# Side-chain swaps in a minibinder against a HigA antidote protein

The target is a bacterial addiction module antidote protein of the HigA family.

Target sequence: MLPIHPGRVLKRELAARDLSANRLALALHVPSGRVTDILNGKRGISPETALRLGRFFGNSPRFWLNLQTAYELAMAEREIGERVAAEVQQAPAAA

Starting binder: MSAKERAIRRIEEAGDSYIEEYERYGEPPPGRSPFEEAMQAVKEYQEISPDPAPTLAYAAMVERVEAAVEEIKRARQ

In silico complex, binder last:
């Protein structure tokens, strides 16, 4: 399964509200380039940005950070997953 | 059924509802969006657990809905 960048979800939330990237950037008090880079998949969502998005959209900042973490893990799996599986042995079972 | 499974089910059903209405009418559903219902399910679950599974289900639902809508548009040219 291809990983979903959080920017796709953000793009959907903007479309639902007929809200532009520039309007969002103004509302969040961040540079517009930060918002457009996130929307285009060029920048991740930092904890600071997650706080601002959570306040604006009325969801938990954890929502945005969970998306970011899942994306980063999925990308890492694609890039080094086989190497890690070959190099690192599973730990003994816990009691 | 666990609270996590119930939240995921609500999210998936919201996506299905959106697709069905879009297919029937050729445009987004009027009134309160099924996406708002799905987000509510995520919010409610996050109050009782840090488990990200419903958030990830929301993202997967968004992707699935977007793909379905694109197919419907293509079929209606």
């Amino acid at each position: 399964m291809l990983p979903i960048h959080p920017g796709r979800v953000l793009k959907r939330e903007l479309a639902a509200r007929d809200l532009s990237a520039n309007r969002l950037a103004l509302a969040l008090h961040v540079p517009s380039g930060r918002v457009t880079d996130i929307l285009n998949g060029k920048r991740g969502i930092s904890p600071e940005t997650a706080l601002r998005l959570g306040r604006f959209f009325g969801n938990s900042p954890r929502f945005w950070l969970n998306l970011q973490t899942a994306y980063e893990l999925a990308m890492a799996e694609r890039e080094i997953g086989e190497r890690v599986a070959a190099e690192v042995q599973q730990a003994p079972a816990a009691a | 059924m666990s609270a996590k499974e119930r939240a995921i089910r609500r999210i998936e059903e919201a996506g299905d509802s959106y697709i069905e209405e879009y297919e029937r009418y050729g445009e987004p559903p009027p009134g309160r969006s099924p996406f708002e219902e799905a987000m509510q399910a995520v919010k409610e679950y996050q109050e009782i657990s840090p488990d990200p599974a419903p958030t990830l289900a929301y993202a997967a639902m968004v992707e699935r809905v977007e793909a379905a809508v694109e197919e419907i548009k293509r079929a209606r040219q």

All structures and outcomes here are computed predictions, not measurements.

## Trial 1: M39A

Binder M39, in helix 2, rests against target N59 and F63. How does alanine compare with the starting design, our first reference?

Prediction: The variant is expected to bind worse. It has no reliable modelled pose, but alanine probably leaves target F63 less well covered.

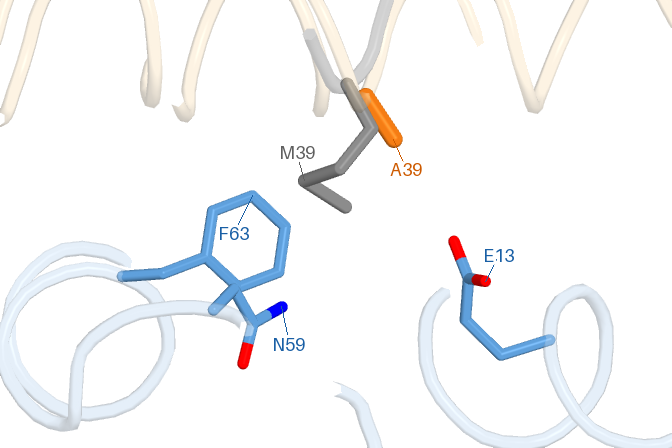
M39A beside target E13, N59 and F63, with the old side chain gray, the new one orange and target residues blue. Dashes in these pictures mark polar contacts in a single prediction; the description keeps to bonds found in a majority of the models.

## Trial 2: Q46R and A53E

Binder Q46, in helix 2, touches target F63 and makes a backbone hydrogen bond with target R62. Binder A53, in helix 3, has no lasting contact. What if both become charged?

Prediction: A loss is predicted, with no dependable pose. Arginine may repel target R62, though either swap could be responsible.

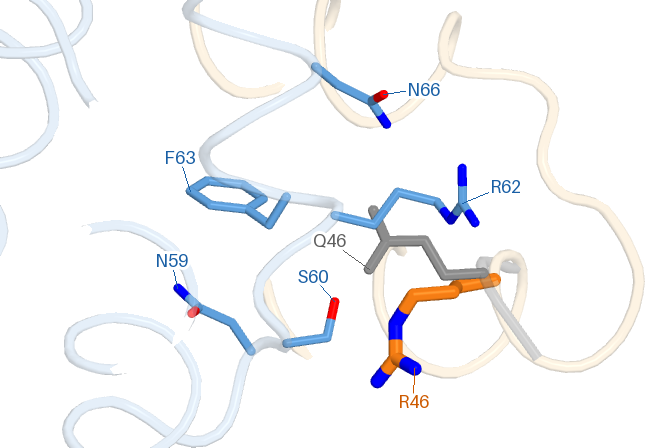
Q46R with target N59, S60, R62, F63 and N66.

## Trial 3: S49Q

Binder S49 lies in a loop and only grazes target R62. Does a longer polar side chain matter here?

Prediction: The swap is expected to hurt greatly, and the binder's placement becomes uncertain. So faint a contact does not explain this; the loop may need a small residue.

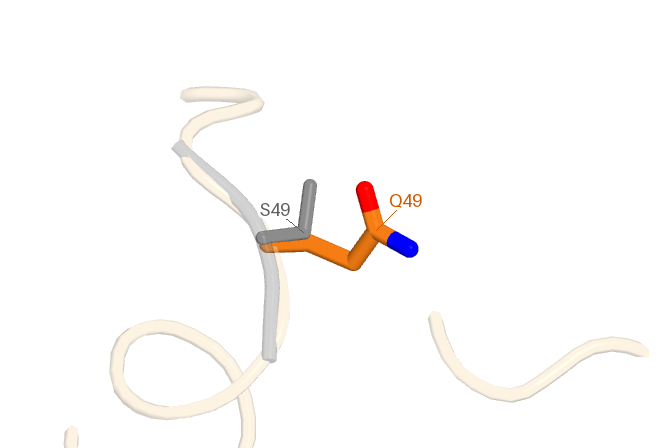
S49Q, with no target residue near enough to draw.

## Trial 4: P50G and A59E

Binder loop residue P50 brushes target R62 and N66, while A59 in helix 3 sits against target I4. What do glycine and glutamate do?

Prediction: They bring a large predicted loss and no trustworthy pose. Glycine may loosen the loop, or glutamate may force a charge against nonpolar target I4.

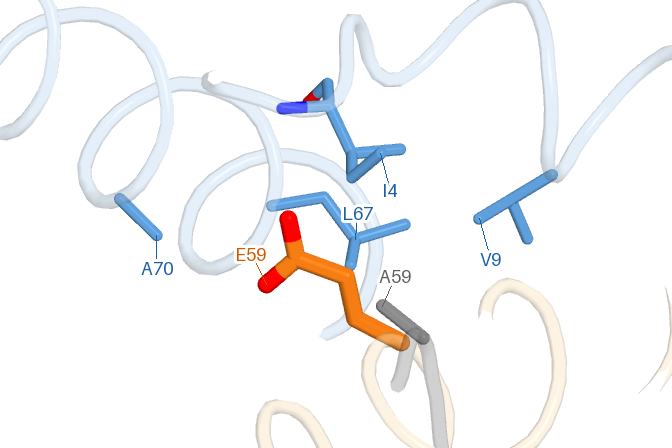
A59E with target I4, V9, L67 and A70.

## Trial 5: Q46E

Binder Q46 contacts target R62 and F63. What happens with an acid of nearly the same shape?

Prediction: This design is predicted to bind better and becomes the reference. Binder E46 trades those contacts for a hydrogen bond to target S60. A carboxylate is a good acceptor, and the positive charge of nearby target R62 may also suit it.

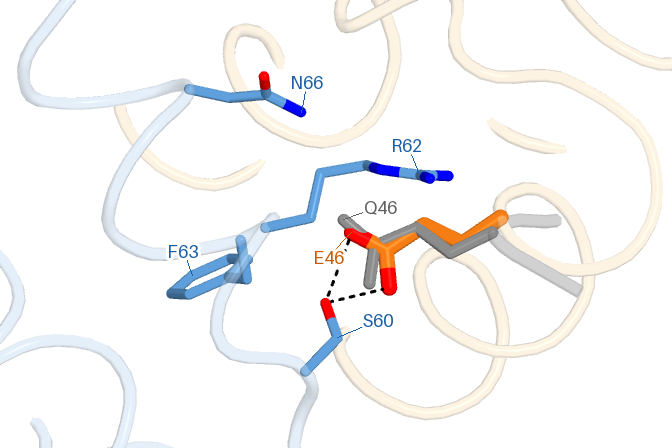
Q46E with target S60, R62, F63 and N66.

## Trial 6: E46L and Y58L

Binder E46 bonds to target S60. Binder Y58, in helix 3, lies against target V9 and F63 and hydrogen-bonds to E13. How do two leucines fare?

Prediction: Much worse binding is expected. Binder L46 touches target S60, R62 and F63, and L58 still meets target V9 and F63. Binder F35 and P50 add packing, but both hydrogen bonds vanish, as does a salt bridge from binder E63 to target R8. Extra packing apparently cannot replace these polar links.

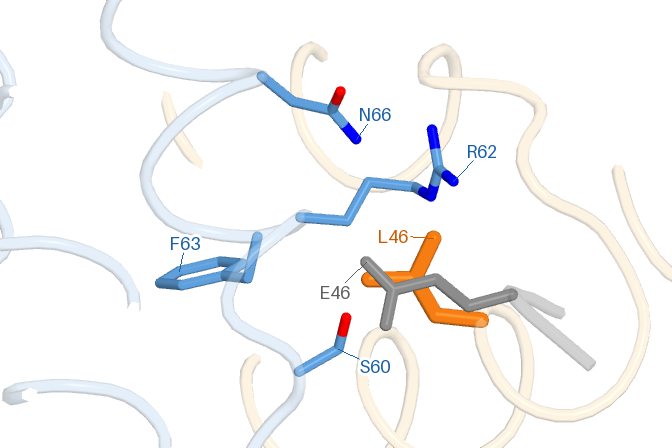
E46L with target S60, R62, F63 and N66.

## Trial 7: E46V and E63D

Binder E46 bonds to target S60, while E63 in helix 3 touches target I4 and pairs with R8. What follows from shortening both?

Prediction: The predicted loss is large. Binder D63 keeps both partners and M39 gains contact with target N59, but V46 hardly reaches target S60. The missing hydrogen bond may contribute, though neither swap is isolated.

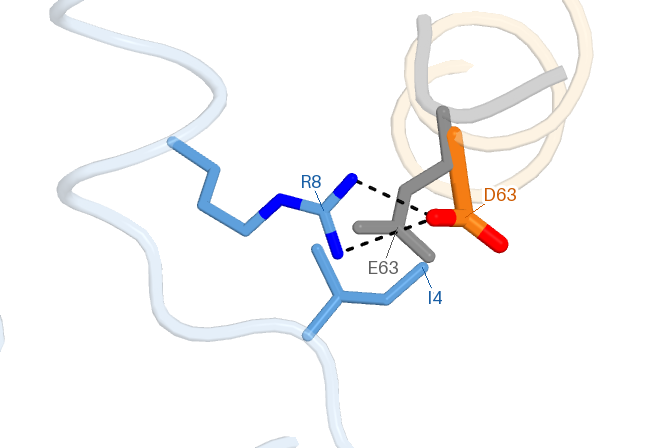
E63D with target I4 and R8.

## Trial 8: Y58Q and E66D

Binder Y58 contacts target V9, E13 and F63, and E66, also in helix 3, forms a salt bridge with target R8. What do smaller polar residues offer?

Prediction: The pair gives a predicted gain, and both swaps enter the reference. Binder Q58 keeps the hydrogen bond to target E13 and the contact with F63, while D66 bridges both target R8 and R12. Elsewhere, binder Y18 bonds to target R12, and binder E36 pairs with target R17. This wider polar network plausibly explains the gain, which belongs to the swaps jointly.

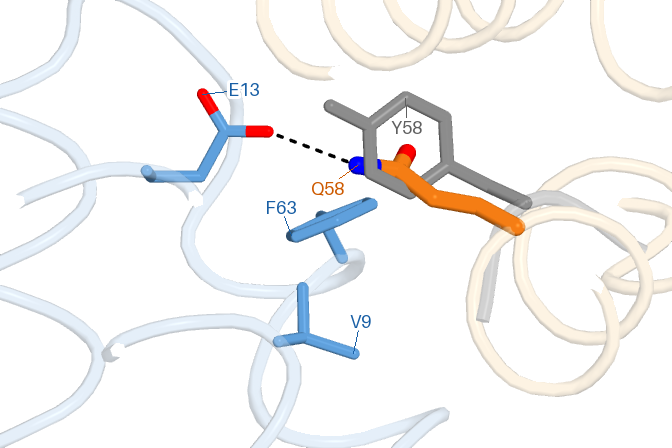
Y58Q with target V9, E13 and F63.

## Trial 9: T55M and D66V

In helix 3, binder T55 nestles against target F63 and L67, and D66 pairs with target R8 and R12. What if both turn hydrophobic?

Prediction: The design is expected to bind far worse, and its pose is unresolved. Valine cannot form salt bridges, and methionine may crowd the space threonine fills.

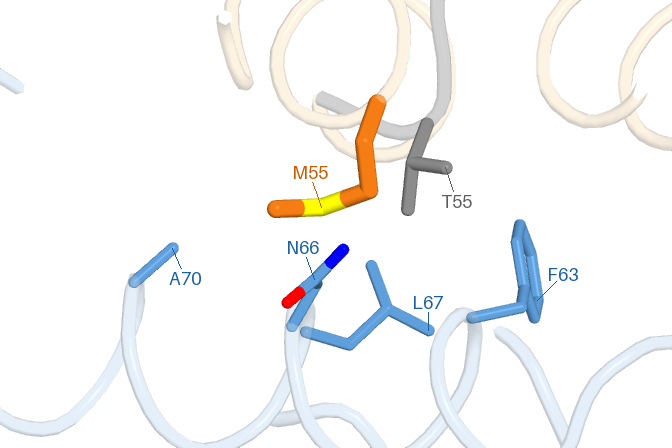
T55M with target F63, N66, L67 and A70.

## Trial 10: F35Y and D66E

Binder F35, in helix 2, leans on target R12, one of the two arginines that binder D66 engages. What comes of adding a hydroxyl and restoring the longer acid?

Prediction: Together they are expected to hurt badly, leaving no reliable pose. Glutamate earlier bridged only target R8, so length may matter, but the hydroxyl could also disturb target R12.

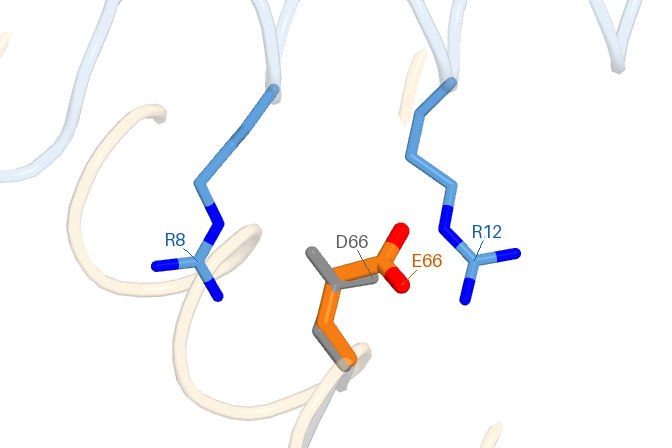
D66E, laid onto the earlier design's pose, with target R8 and R12.

## Trial 11: M39A

In the current reference, binder M39 lies among target E13, F57, F63 and W64. How does alanine do in this setting?

Prediction: Here the predicted loss is large. Binder A39 only skims target E13, and binder E36 loses its hold on target R17. Methionine seems to fill an aromatic pocket and support the neighboring salt bridge.

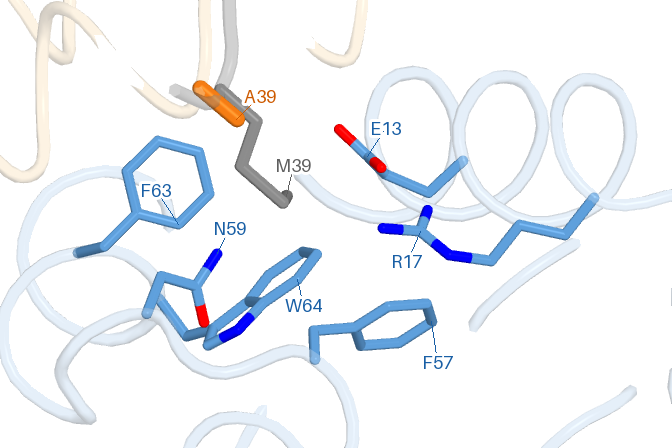
M39A with target E13, R17, F57, N59, F63 and W64.

## Trial 12: E46Q

Binder E46 still hydrogen-bonds to target S60. What does returning to glutamine do?

Prediction: Expected binding is essentially unchanged, and the reference keeps E46. Binder Q46 touches target F63, and binder T55 picks up target N66. The acid's earlier advantage seems to depend on the surrounding interface.

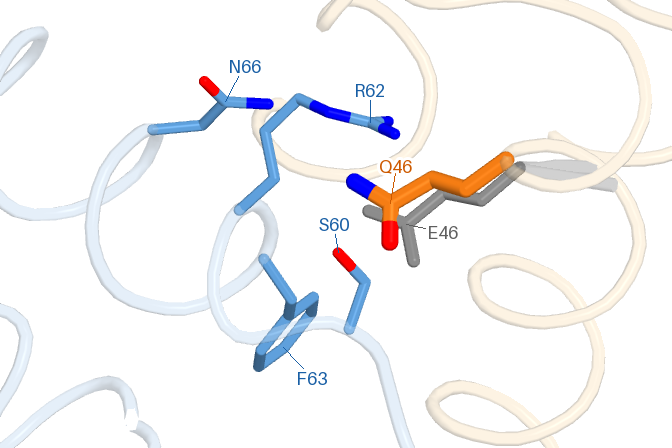
E46Q with target S60, R62, F63 and N66.

## Trial 13: P34A and A60Q

Binder P34, in helix 2, has no persistent target contact, and A60 in helix 3 just brushes target I4. Do swaps at these margins register?

Prediction: They are expected to help, and both join the reference. Binder A34 and Q60 remain as peripheral as before, while T55 gains contact with target N66. The contacts do little to explain the gain; an effect on the binder's own helices is possible.

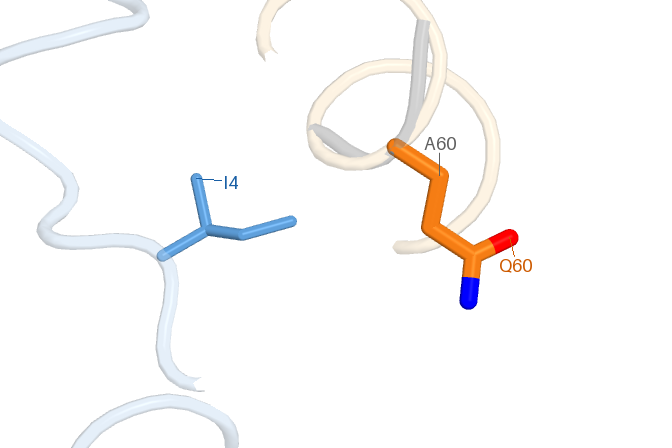
A60Q with target I4.

## Trial 14: E36R and E63I

Binder E36, in helix 2, pairs with target R17, while E63 pairs with target R8 and touches I4. What if one acid turns positive and the other nonpolar?

Prediction: Far worse binding is predicted. Binder R36 sits near the like-charged target R17, and I63 meets target L67 in a shifted pose. New contacts form, but binder Y18 loses target R12, and M39 loses target E13 and F57. Repulsion and the missing salt bridges probably displace the binder.

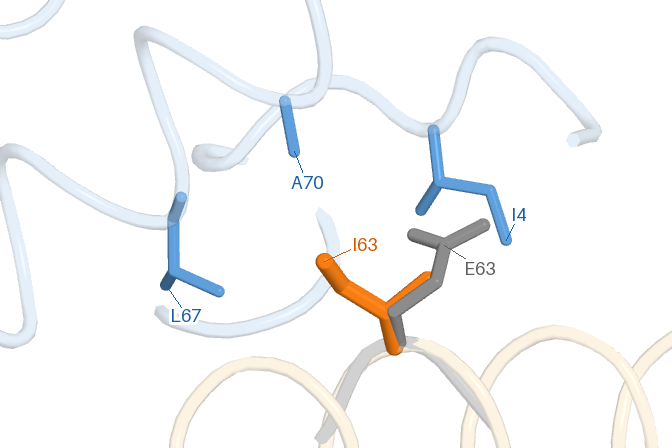
E63I, with the old binder laid onto the new pose, beside target I4, L67 and A70.

## Trial 15: Y18H and K43L

Binder Y18, in helix 1, hydrogen-bonds to target R12. Binder K43, in helix 2, touches target G58 and bonds to its backbone. How do histidine and leucine compare?

Prediction: A large loss is expected, and no clear pose emerges. Leucine's side chain cannot donate a hydrogen bond, and histidine may fall short of target R12.

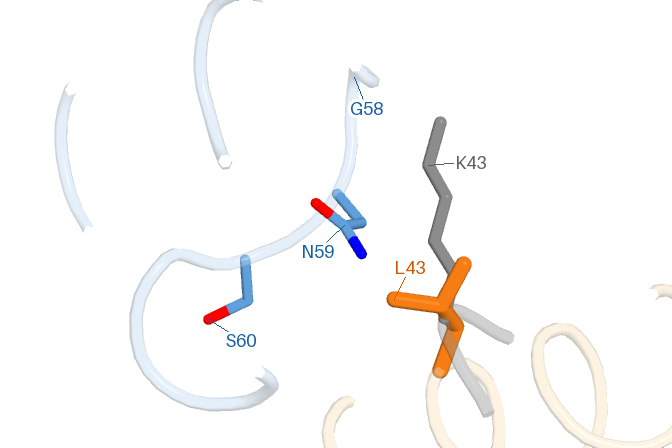
K43L with target G58, N59 and S60.

## Trial 16: D66Q

Binder D66 bridges target R8 and R12. What does a neutral amide do there?

Prediction: This swap alone is expected to hurt greatly. No dependable pose remains, but the likely cause is the loss of negative charge between two arginines.

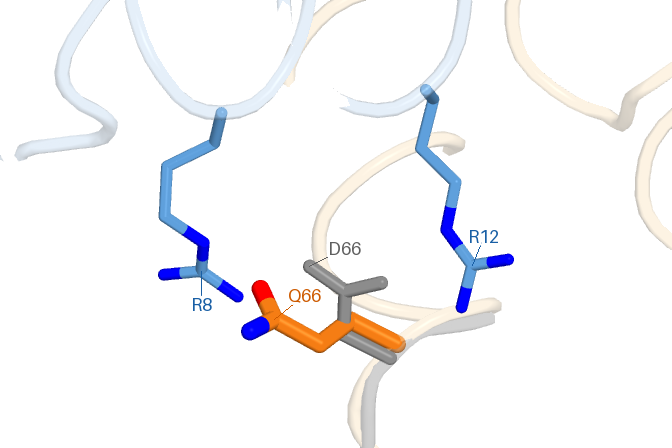
D66Q, laid onto the earlier design's pose, with target R8 and R12.

## Trial 17: K43L and A59Q

Binder K43 bonds to the backbone of target G58, and A59 sits against target I4. What happens with leucine and glutamine?

Prediction: The variant is predicted to bind much worse and cannot be placed reliably. The lost hydrogen bond or crowding at target I4 could be responsible; neither position is tested alone.

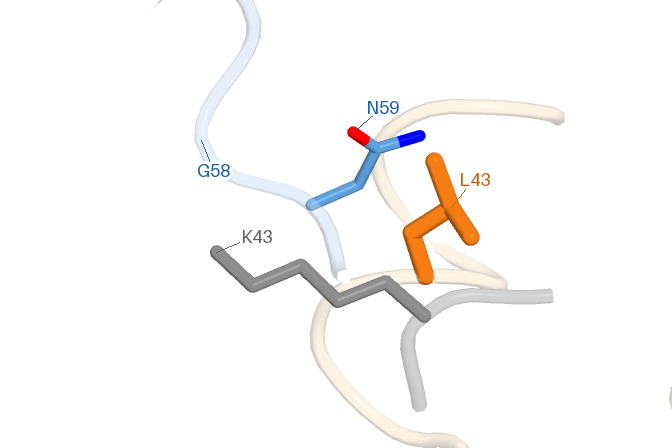
K43L, laid onto the earlier design's pose, with target G58 and N59.

## Trial 18: E36Q and E46N

Binder E36 pairs with target R17, and E46 bonds to target S60. What if both acids become amides?

Prediction: The result is a large predicted loss with an uncertain pose. Since binder position 46 tolerates neutral glutamine, suspicion falls on the lost salt bridge, although asparagine may be too short.

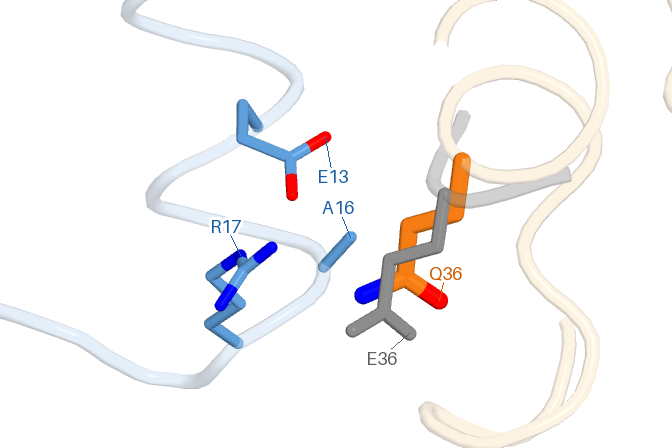
E36Q with target E13, A16 and R17.

## Trial 19: E36Q and P52K

Binder E36 pairs with target R17, while P52 in helix 3 rests on target N66. How does the same amide fare alongside a lysine?

Prediction: Binding is again expected to be far worse, with no settled pose. The shared E36Q points to the salt bridge, but lysine could also be repelled by target R62.

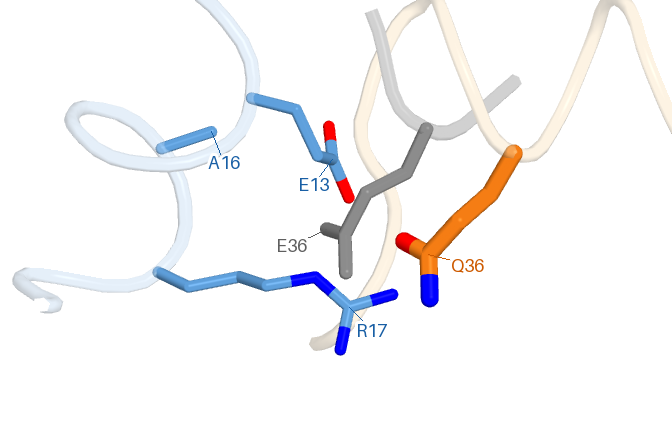
E36Q beside target E13, A16 and R17.

## The final design

The best design comes from trial 13 and carries P34A, Q46E, Y58Q, A60Q and E66D. It is predicted to bind far better than the start, with a confidently modelled interface.

Final binder: MSAKERAIRRIEEAGDSYIEEYERYGEPPPGRSAFEEAMQAVKEYEEISPDPAPTLAQAQMVERVDAAVEEIKRARQ

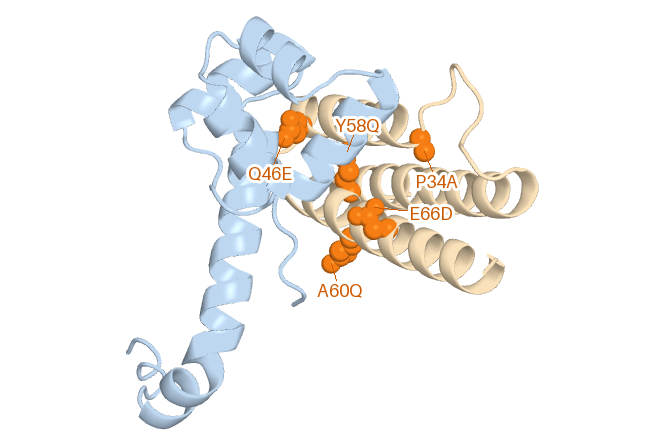
The final complex, with the target pale blue, the binder pale orange and side chains that differ from the start as orange spheres.

## What this target wants

The predictions favor a hydrophobic center flanked by acids. Binder position 39 needs a long nonpolar side chain such as methionine to reach target F57, F63 and W64. Binder V42 and T55 also cover target F63, and a small A59 fits against target I4.

Acids at binder positions 36, 63 and 66 meet target R17, R8 and R12. The clearest case is aspartate at 66; support for the others comes from contacts and paired swaps. The favored design also hydrogen-bonds through binder Y18, K43 and Q58 to target R12, G58 and E13, respectively. Once that network is present, binder position 46 accepts glutamate or glutamine.

The predictions argue against trimming binder M39, neutralizing D66 or putting glutamine at loop position 49. Less directly, they discourage removing the charge at binder position 36, enlarging A59, or trading polar links for hydrophobic packing.